# Redesigning a 71-residue minibinder against a mycobacterial DUF222 domain

The target is a DUF222 domain-containing protein from Mycobacteriaceae, and the sequence below may be only one domain of it. DUF stands for "domain of unknown function". The binder is a small helical protein of 71 residues. Nothing here was measured: the structures and the binding outcomes are all computer predictions.

Target sequence: MSVGRTSVRRYEFGSAALDALDAAVELVGAADIEELPGPERFAVLERLETAVRRQVAVCHEQITHLERYEGCPPIPIVLADVLRISRPAARRRVRDAEQLTARTTLTGERLAPLLPETAKAWAAGCLDGEHLRVIQKFFTELPTQRRHQRLPPPENDSSPKATKEPRRRLALVT

Starting binder: MTKKEIIEKFKEKYKDDEAAPIIFAALELIEISGSAEIAKQIFSKPLEDYPEALEDFKEFIKEIEEEEEEE

The predicted pose of the binder on its target:
């Protein structure tokens, strides 16, 4: 198989990086935490929690690179099947990814995340899902004088959208 | 002054203010996250349209952090 430099990087990310992650998890799981003083065991747990949260942020970034093939179901439906999660959970992950990762316009320009300060804290592993829901509730329900910061409401997931708004990515960039 | 008393005083000052929705969201995040600094990071930008509230919020964060250090 012949691959270019760009293809090689993507292939290496998919296999080499994931192999390294698997190895790190195994190493941590085998470590003898009982050799640490009791208080420092809590510090280990804090670092483990932070690593989990940071991995969630990485997953959001990967979701932003997914593209819908012609004739295939919408991304949230495919994600629900592939990840074996509910469709509401999959829609939530897609929405969170749009709010918490850098965005790309139709012309290829990179834009800051819709919630840039939240995205920084999220990527650093400082927030969990409960914290994120509080923040998102506020930005969805902003007062009228704050409309330029207001997030759009969630898409209606009970019916296919009419073709009135076939491209919603730029509409979420408000 | 206890952390609880500092929070309640701040709530009372701003409960009818135009900045109240922002202040109360920040306080809810502090309550569930335990981090005044993260709330400051996230909610300072929304408060920029209310300069007095923003400065009071920053001072409130300092007061909370000082009380936590004494505990």
């Amino acid at each position: 198989m012949s691959v270019g430099r760009t293809s090689v990087r993507r292939y290496e990310f998919g296999s080499a990086a994931l192999d390294a992650l698997d190895a790190a998890v195994e190493l941590v799981g085998a470590a003898d935490i009982e050799e640490l003083p009791g208080p420092e065991r809590f510090a280990v747990l804090e670092r483990l929690e932070t690593a989990v949260r940071r991995q969630v942020a990485v997953c959001h970034e990967q979701i932003t690179h997914l593209e819908r093939y012609e004739g295939c179901p919408p991304i949230p439906i495919v994600l629900a099947d592939v990840l074996r999660i509910s469709r509401p959970a999959a829609r939530r992950r897609v929405r969170d990814a749009e709010q918490l990762t850098a965005r790309t316009t139709l012309t290829g320009e990179r834009l800051a995340p819709l919630l840039p300060e939240t995205a920084k804290a999220w990527a650093a592993g400082c927030l969990d899902g409960e914290h994120l829901r509080v923040i998102q509730k506020f930005f969805t329900e902003l007062p009228t004088q704050r409309r330029h910061q207001r997030l759009p409401p969630p898409e209606n997931d009970s019916s296919p959208k009419a073709t009135k708004e076939p491209r919603r990515r730029l509409a979420l960039v408000t | 002054m206890t952390k609880k008393e500092i929070i309640e005083k701040f709530k009372e000052k701003y409960k009818d203010d135009e900045a109240a929705p922002i202040i109360f969201a920040a306080l809810e995040l502090i309550e569930i996250s335990g981090s005044a600094e993260i709330a400051k990071q996230i909610f300072s930008k929304p408060l920029e349209d209310y300069p007095e509230a923003l400065e009071d919020f920053k001072e409130f964060i300092k007061e909370i952090e000082e009380e936590e250090e004494e505990e």

The site on the target was mostly helical. E117, T118 and A121 lay on one stretch, and E130, H131, V134, I135, F138, F139, E141 and R146 on another, with C126 and L127 in a loop between them. It was a greasy strip (V134, I135, F138, F139) edged with charged residues.

The starting binder met it with helices 2 and 3. From helix 2, I22 and A25 rested against target F138, E28 against V134, L29 against H131 and I135, and I32 against E130, H131 and V134. The backbone of I32 also hydrogen-bonded to H131, and S33, just after the helix, touched H131 too. From helix 3, I38 met C126, I42 met T118 and I135, F43 met F138, and P46 met F138 and F139. The Q41 side chain hydrogen-bonded to the backbone of E117, the P46 backbone hydrogen-bonded to R146, and D49 formed a salt bridge with R146.

Each mutant below was built on the template, meaning the best design so far, and compared with it. The starting binder was the first template.

## K4Q/I22V/E52K

It was through K4Q, I22V and E52K that the binder was modified, and its predicted affinity for the target rose. Binder residues 4 (helix 1) and 52 (helix 4) had no lasting contact with the target before or after. On helix 2, V22 still sat against target F138, as I22 had, with a slightly smaller hydrophobic side chain. The pose shifted a little, but the listed contacts don't explain the gain, and the three replacements can't be separated. All three were carried forward into the new template.

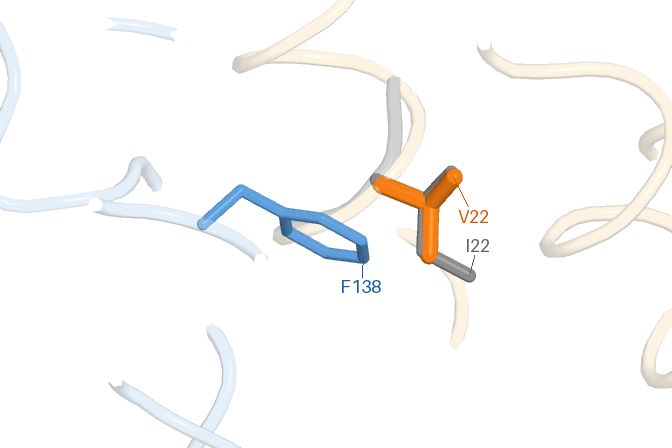
Close-up of I22V beside target F138, with the old side chain in gray, the new one in orange and the target residue in blue. Here and below, any dashes link polar atoms that lie close in one sampled model; the text follows the consensus of the predictions, so the two can differ.

## D17T/P21K/I32L

Benchmarked against the template, the D17T/P21K/I32L mutant was predicted to bind about equally well. Binder residue 17, in a loop, stayed clear of the target. At the start of helix 2, P21 had only grazed target F138, while K21 grazed F138 and E141. Further along, L32 kept its contact with E130 and its backbone hydrogen bond to H131, but lost the side-chain packing against H131 and V134. Lysine's positive charge near acidic E141 may have offset that loss, though the trial can't show it. The template stayed as it was.

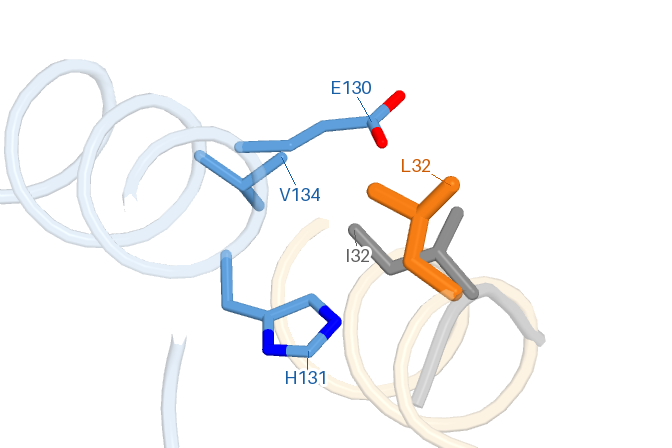
Close-up of I32L with target residues E130, H131 and V134.

## V22I/Q41E/K45L

With the template as the baseline, V22I/Q41E/K45L lowered the predicted affinity for the target. The modelled pose was a different one. Binder residue 22 moved from target F138 to C126, and L45 gained packing against E130 and H131, where K45 had touched nothing steadily. Q41 had used its side chain to hydrogen-bond to the backbone of E117, and E41 lost that bond and leaned on V134 instead. Losing it probably contributed, but the three replacements came together. None was kept.

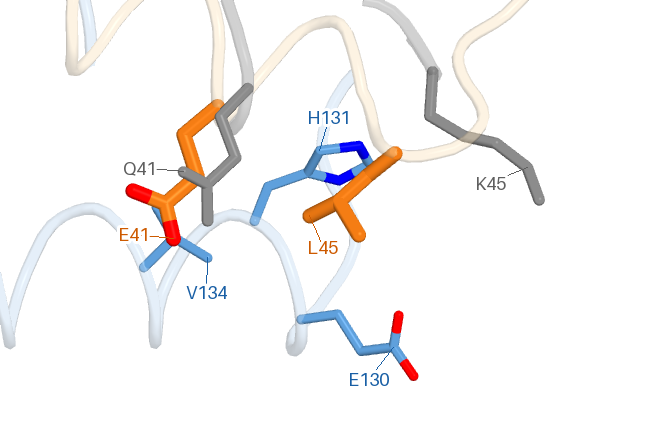
Close-up of Q41E and K45L with target residues E130, H131 and V134.

## P21V/Q41M/F43S

P21V/Q41M/F43S had a clear predicted consequence for complex formation with the target: a large loss. The model no longer placed the mutant reliably, so its new contacts can't be read. In the template, P21 grazed target F138, Q41 held the backbone of E117, and F43 lay against F138. Serine is small and polar, so F43S probably gave up much of that aromatic contact, though its share of the loss is unknown. The template was unchanged.

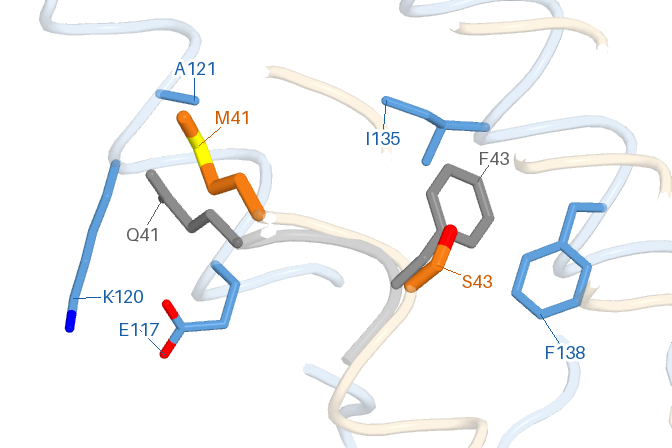
Close-up of Q41M and F43S with target residues E117, K120, A121, I135 and F138.

## V22Q/I42A

V22Q/I42A, the predicted call: much worse. On helix 2, V22 had rested on target F138, whereas the Q22 side chain hydrogen-bonded to the backbone of C126. On helix 3, I42 had filled the space by T118 and I135, while A42 only brushed H131 and V134. Both replacements gave up hydrophobic surface at a greasy part of the site, which is the likeliest reason for the drop. The pair can't be split, and neither was kept.

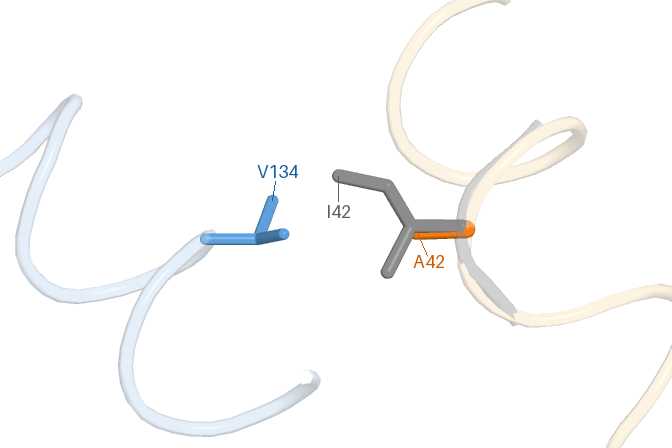
Close-up of I42A with target residue V134.

## K15M/Y50N

It was through K15M and Y50N that the binder was modified, and its predicted affinity for the target fell. Neither K15, on helix 1, nor Y50, in a loop, had a lasting contact with the target, and neither did M15 or N50. The pose shifted somewhat, but the contacts offer no explanation for the loss. The template stayed in place.

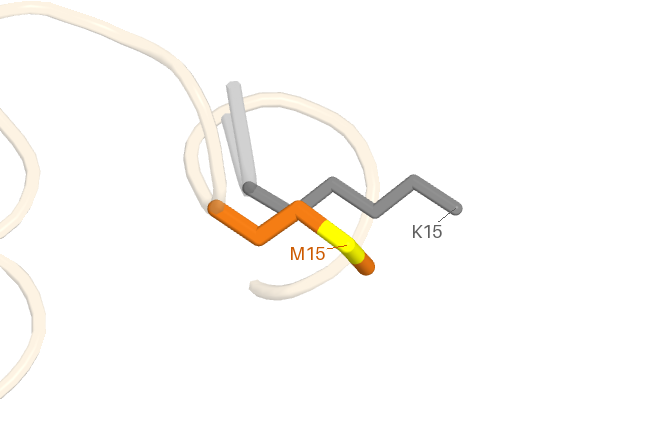
Close-up of K15M on helix 1, with no target residue close enough to be drawn.

## E28S/F43Y

Benchmarked against the template, the E28S/F43Y mutant was predicted to bind far less well. Its placement on the target was too uncertain to read contacts from. Before the change, E28 lay against target V134 and F43 against F138. Tyrosine keeps the aromatic ring but adds a polar hydroxyl, which may suit this greasy contact poorly. E28S could equally be to blame. Both replacements were dropped.

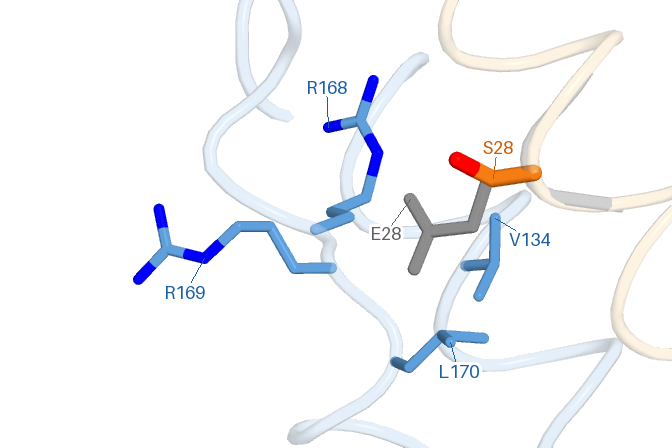
Close-up of E28S with target residues V134, R168, R169 and L170.

## F43G/D49E

With the template as the baseline, F43G/D49E greatly lowered the predicted affinity for the target. The binder took up a different pose. G43 had no steady contact where F43 had met target F138, and E49 came close to the target's E46, a residue of like charge. Glycine has no side chain to replace the lost aromatic contact, which probably hurt, but D49E may have added to the damage. The template was kept.

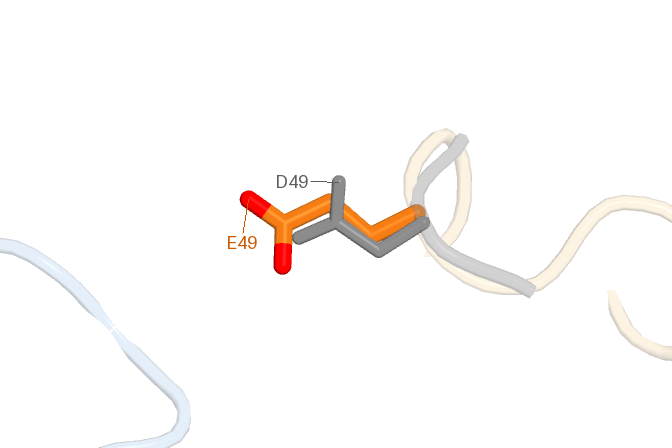
Close-up of D49E, with no target residue close enough to be drawn.

## A25Y/I42H

A25Y/I42H also had a marked predicted consequence for complex formation with the target: a large loss. This came despite new contacts. Y25 reached target K137 and L142 as well as F138. H42 kept the packing against T118 and I135 and added hydrogen bonds to T118, including its backbone. Binder I38 gained L127, while Q41 lost its bond to the backbone of E117. Histidine is polar, and burying it beside I135 may have cost more than the new bonds returned. Neither replacement was kept.

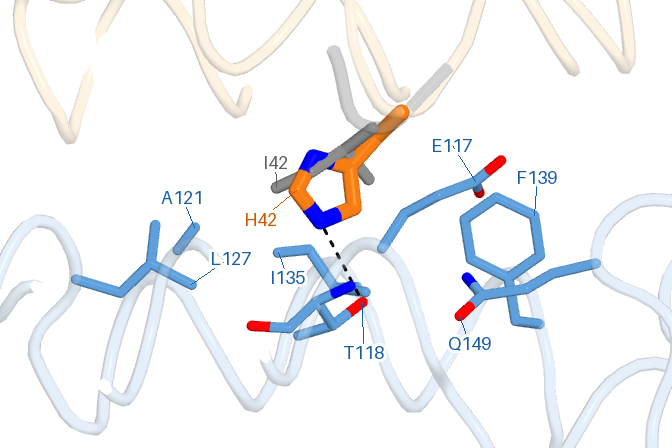
Close-up of I42H with target residues E117, T118, A121, L127, I135, F139 and Q149.

## E18S/Q41K

E18S/Q41K, the predicted call: worse. Binder residue 18, in a loop, had no steady contact either way. K41 only skimmed target E117, where Q41 had packed against it and hydrogen-bonded to its backbone. I38 gained L127 and I42 gained E117, but this didn't rescue the mutant. The lost hydrogen bond is again a reasonable suspect, since lysine's charge should otherwise have suited acidic E117. The template didn't change.

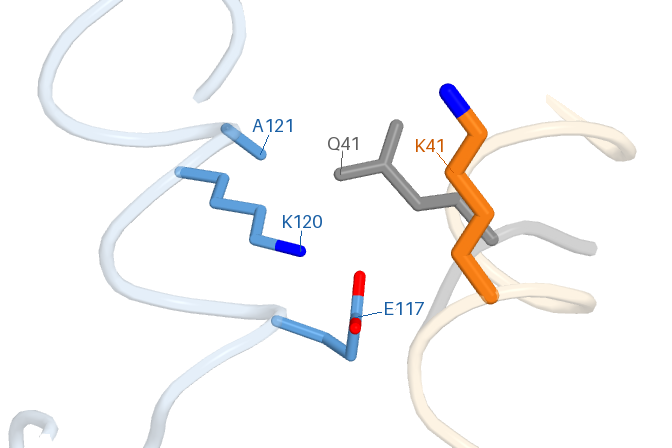
Close-up of Q41K with target residues E117, K120 and A121.

## A25Y/D49L

It was through A25Y and D49L that the binder was modified, and its predicted affinity for the target held steady. Y25 lay against target K137 and F138, where A25 had touched F138 alone. Residue 49 made no steady contact as aspartate or as leucine. An aromatic ring can sit comfortably beside F138, so tyrosine seems tolerable here. That shifts suspicion for the A25Y/I42H loss towards I42H, though the partners differed. With no gain, the template stayed.

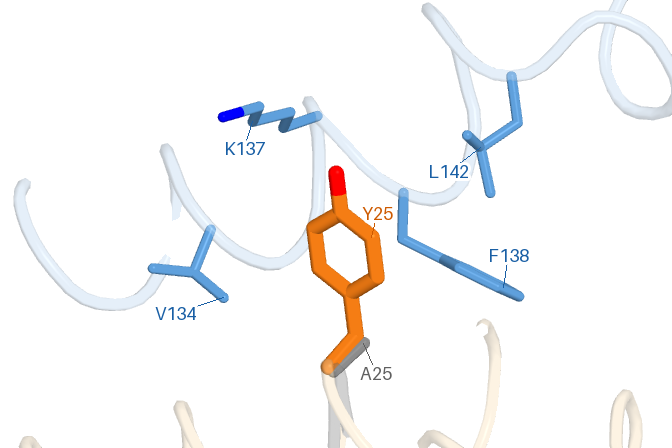
Close-up of A25Y with target residues V134, K137, F138 and L142.

## D16Q/Q41Y

Benchmarked against the template, the D16Q/Q41Y mutant was predicted to bind less well. Binder residue 16, in a loop, stayed away from the target. Y41 still packed against target E117 but lost the hydrogen bond to its backbone, while F43 gained contact with I135. Bulk at position 41 evidently didn't make up for the missing bond, if that bond was the cause. Both replacements were discarded.

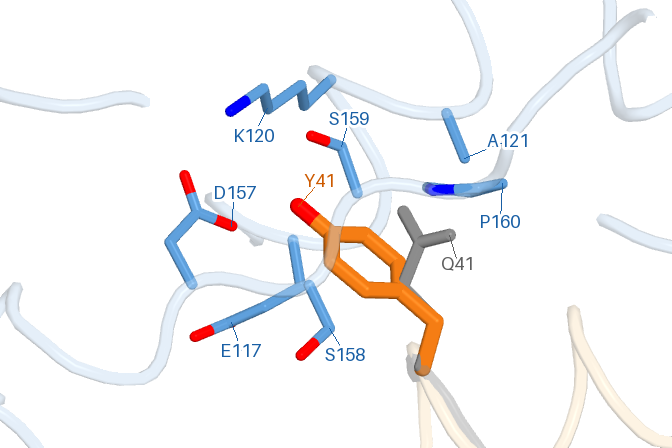
Close-up of Q41Y with target residues E117, K120, A121, D157, S158, S159 and P160.

## E18R/V22L/A25R

With the template as the baseline, E18R/V22L/A25R greatly lowered the predicted affinity for the target. R18 just reached target Q149, and L22 kept the contact with F138. R25 packed against K137 and F138 and formed a salt bridge with E141. Even so, it put a positive charge beside the positive K137, a possible penalty that the uncharged Y25 had avoided. The three can't be separated, and none was kept.

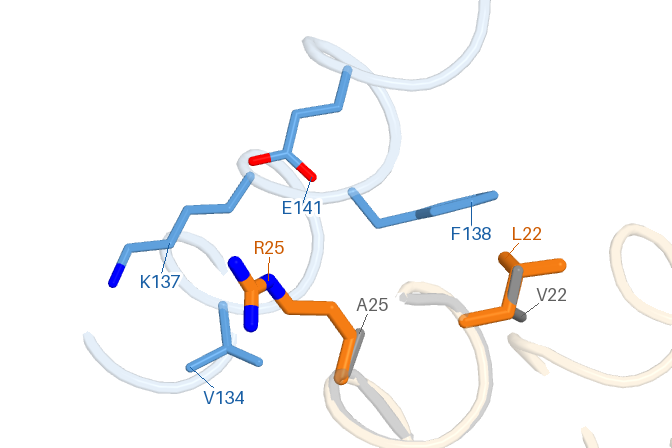
Close-up of A25R and V22L with target residues V134, K137, F138 and E141.

## E28T/P46L

E28T/P46L had a severe predicted consequence for complex formation with the target: a large loss. Yet T28 still met target V134, and L46 still met F138 and F139. I42 gained L127 and K45 gained E117, while the backbone of I32 lost its hydrogen bond to H131. That lost bond may have contributed, but the contacts don't account for so large a drop. The template stood.

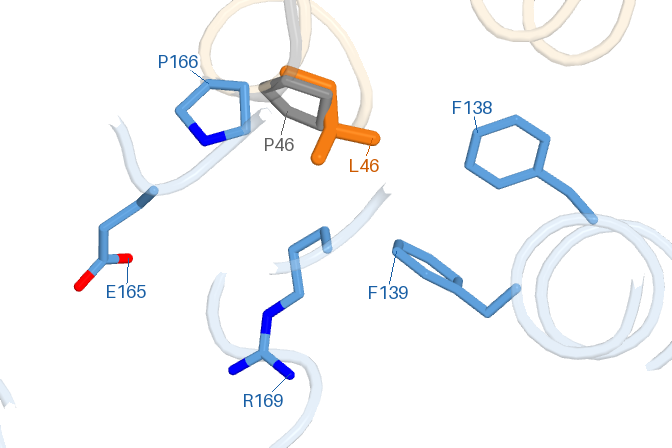
Close-up of P46L with target residues F138, F139, E165, P166 and R169.

## E28L/D49Q

E28L/D49Q, the predicted call: worse. L28 rested on target V134 just as E28 had, and residue 49 made no steady contact before or after. Every replacement tried at position 28 removed its negative charge, but no steady charged partner was seen for E28, so the contacts leave the loss unexplained. Neither replacement was carried forward.

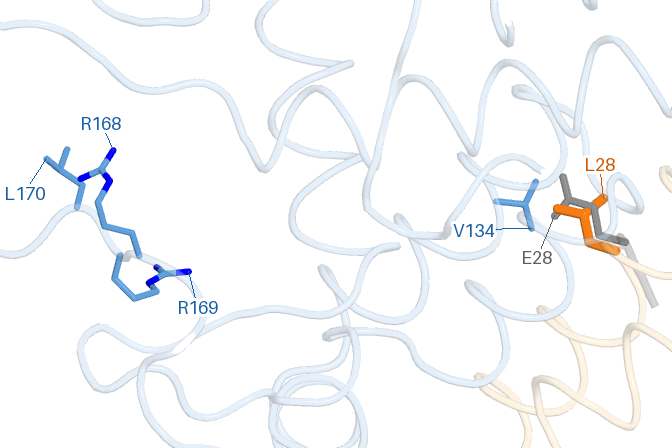
Close-up of E28L with target residues V134, R168, R169 and L170.

## P21K/G34A

It was through P21K and G34A that the binder was modified, and its predicted affinity for the target rose. K21 lightly touched target F138 and E141, as it had in the D17T/P21K/I32L mutant. A34, in the loop after helix 2, packed against H131, where G34 had made no steady contact. I42 gained E117. In exchange, I32 lost V134, S33 lost H131, and Q41 lost its hydrogen bond to the backbone of E117. Alanine's small hydrophobic side chain may have helped beside H131, but neither replacement was tested alone. Both were kept.

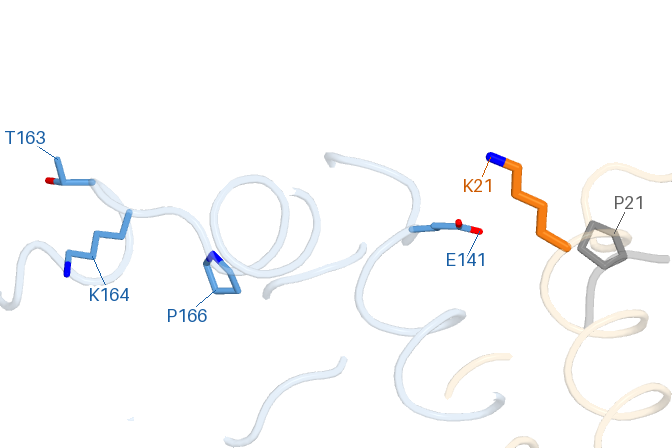
Close-up of P21K with target residues E141, T163, K164 and P166.

## The final design

This last mutant was the best overall. It carried K4Q, P21K, I22V, G34A and E52K, and was predicted to bind far better than the starting binder, with a confidently modelled interface. D49 again formed a salt bridge with target R146, as at the start.

Final binder: MTKQEIIEKFKEKYKDDEAAKVIFAALELIEISASAEIAKQIFSKPLEDYPKALEDFKEFIKEIEEEEEEE

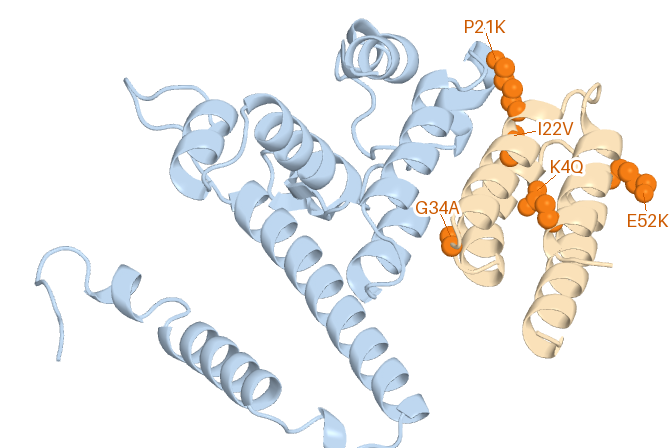
The whole final complex, with the target in pale blue, the binder in pale orange and the side chains that differ from the start as orange spheres.

## What this target wants from a binder

The predictions favor a hydrophobic face on helices 2 and 3, laid along target V134, I135, F138 and F139. Position 43 is the clearest case: phenylalanine met F138, and serine, tyrosine and glycine all came with large losses, though always alongside other replacements. Position 42 wants isoleucine against T118 and I135, since alanine and histidine both appeared in steep drops.

Position 22 favors a modest hydrophobic side chain by F138. Valine was part of a gain, while isoleucine, leucine and glutamine all appeared in losing combinations. Position 25 suits alanine and seems to accept tyrosine, but arginine beside K137 looks risky. L29 and I38 were never changed and kept hydrophobic contacts in the final model. At position 32, the backbone bond to H131 persisted, and leucine was tolerated in one combination.

Two positions are best left alone, for less certain reasons. Glutamate at 28 outdid serine, threonine and leucine, and glutamine at 41 outdid glutamate, methionine, lysine and tyrosine, each time in mixed company. The bond from Q41 to E117 can't be essential, because the final design improved without it. Proline at 46 also looks worth keeping, on the strength of a single combined trial.

At the edges, lysine at 21, near E141, appeared in one neutral and one improved mutant, and alanine at 34 gave H131 a small hydrophobic partner. What to avoid is polar or undersized side chains against the greasy strip, and positive charge next to K137. Positions far from the target aren't automatically free either: K15M/Y50N lost predicted affinity without touching it.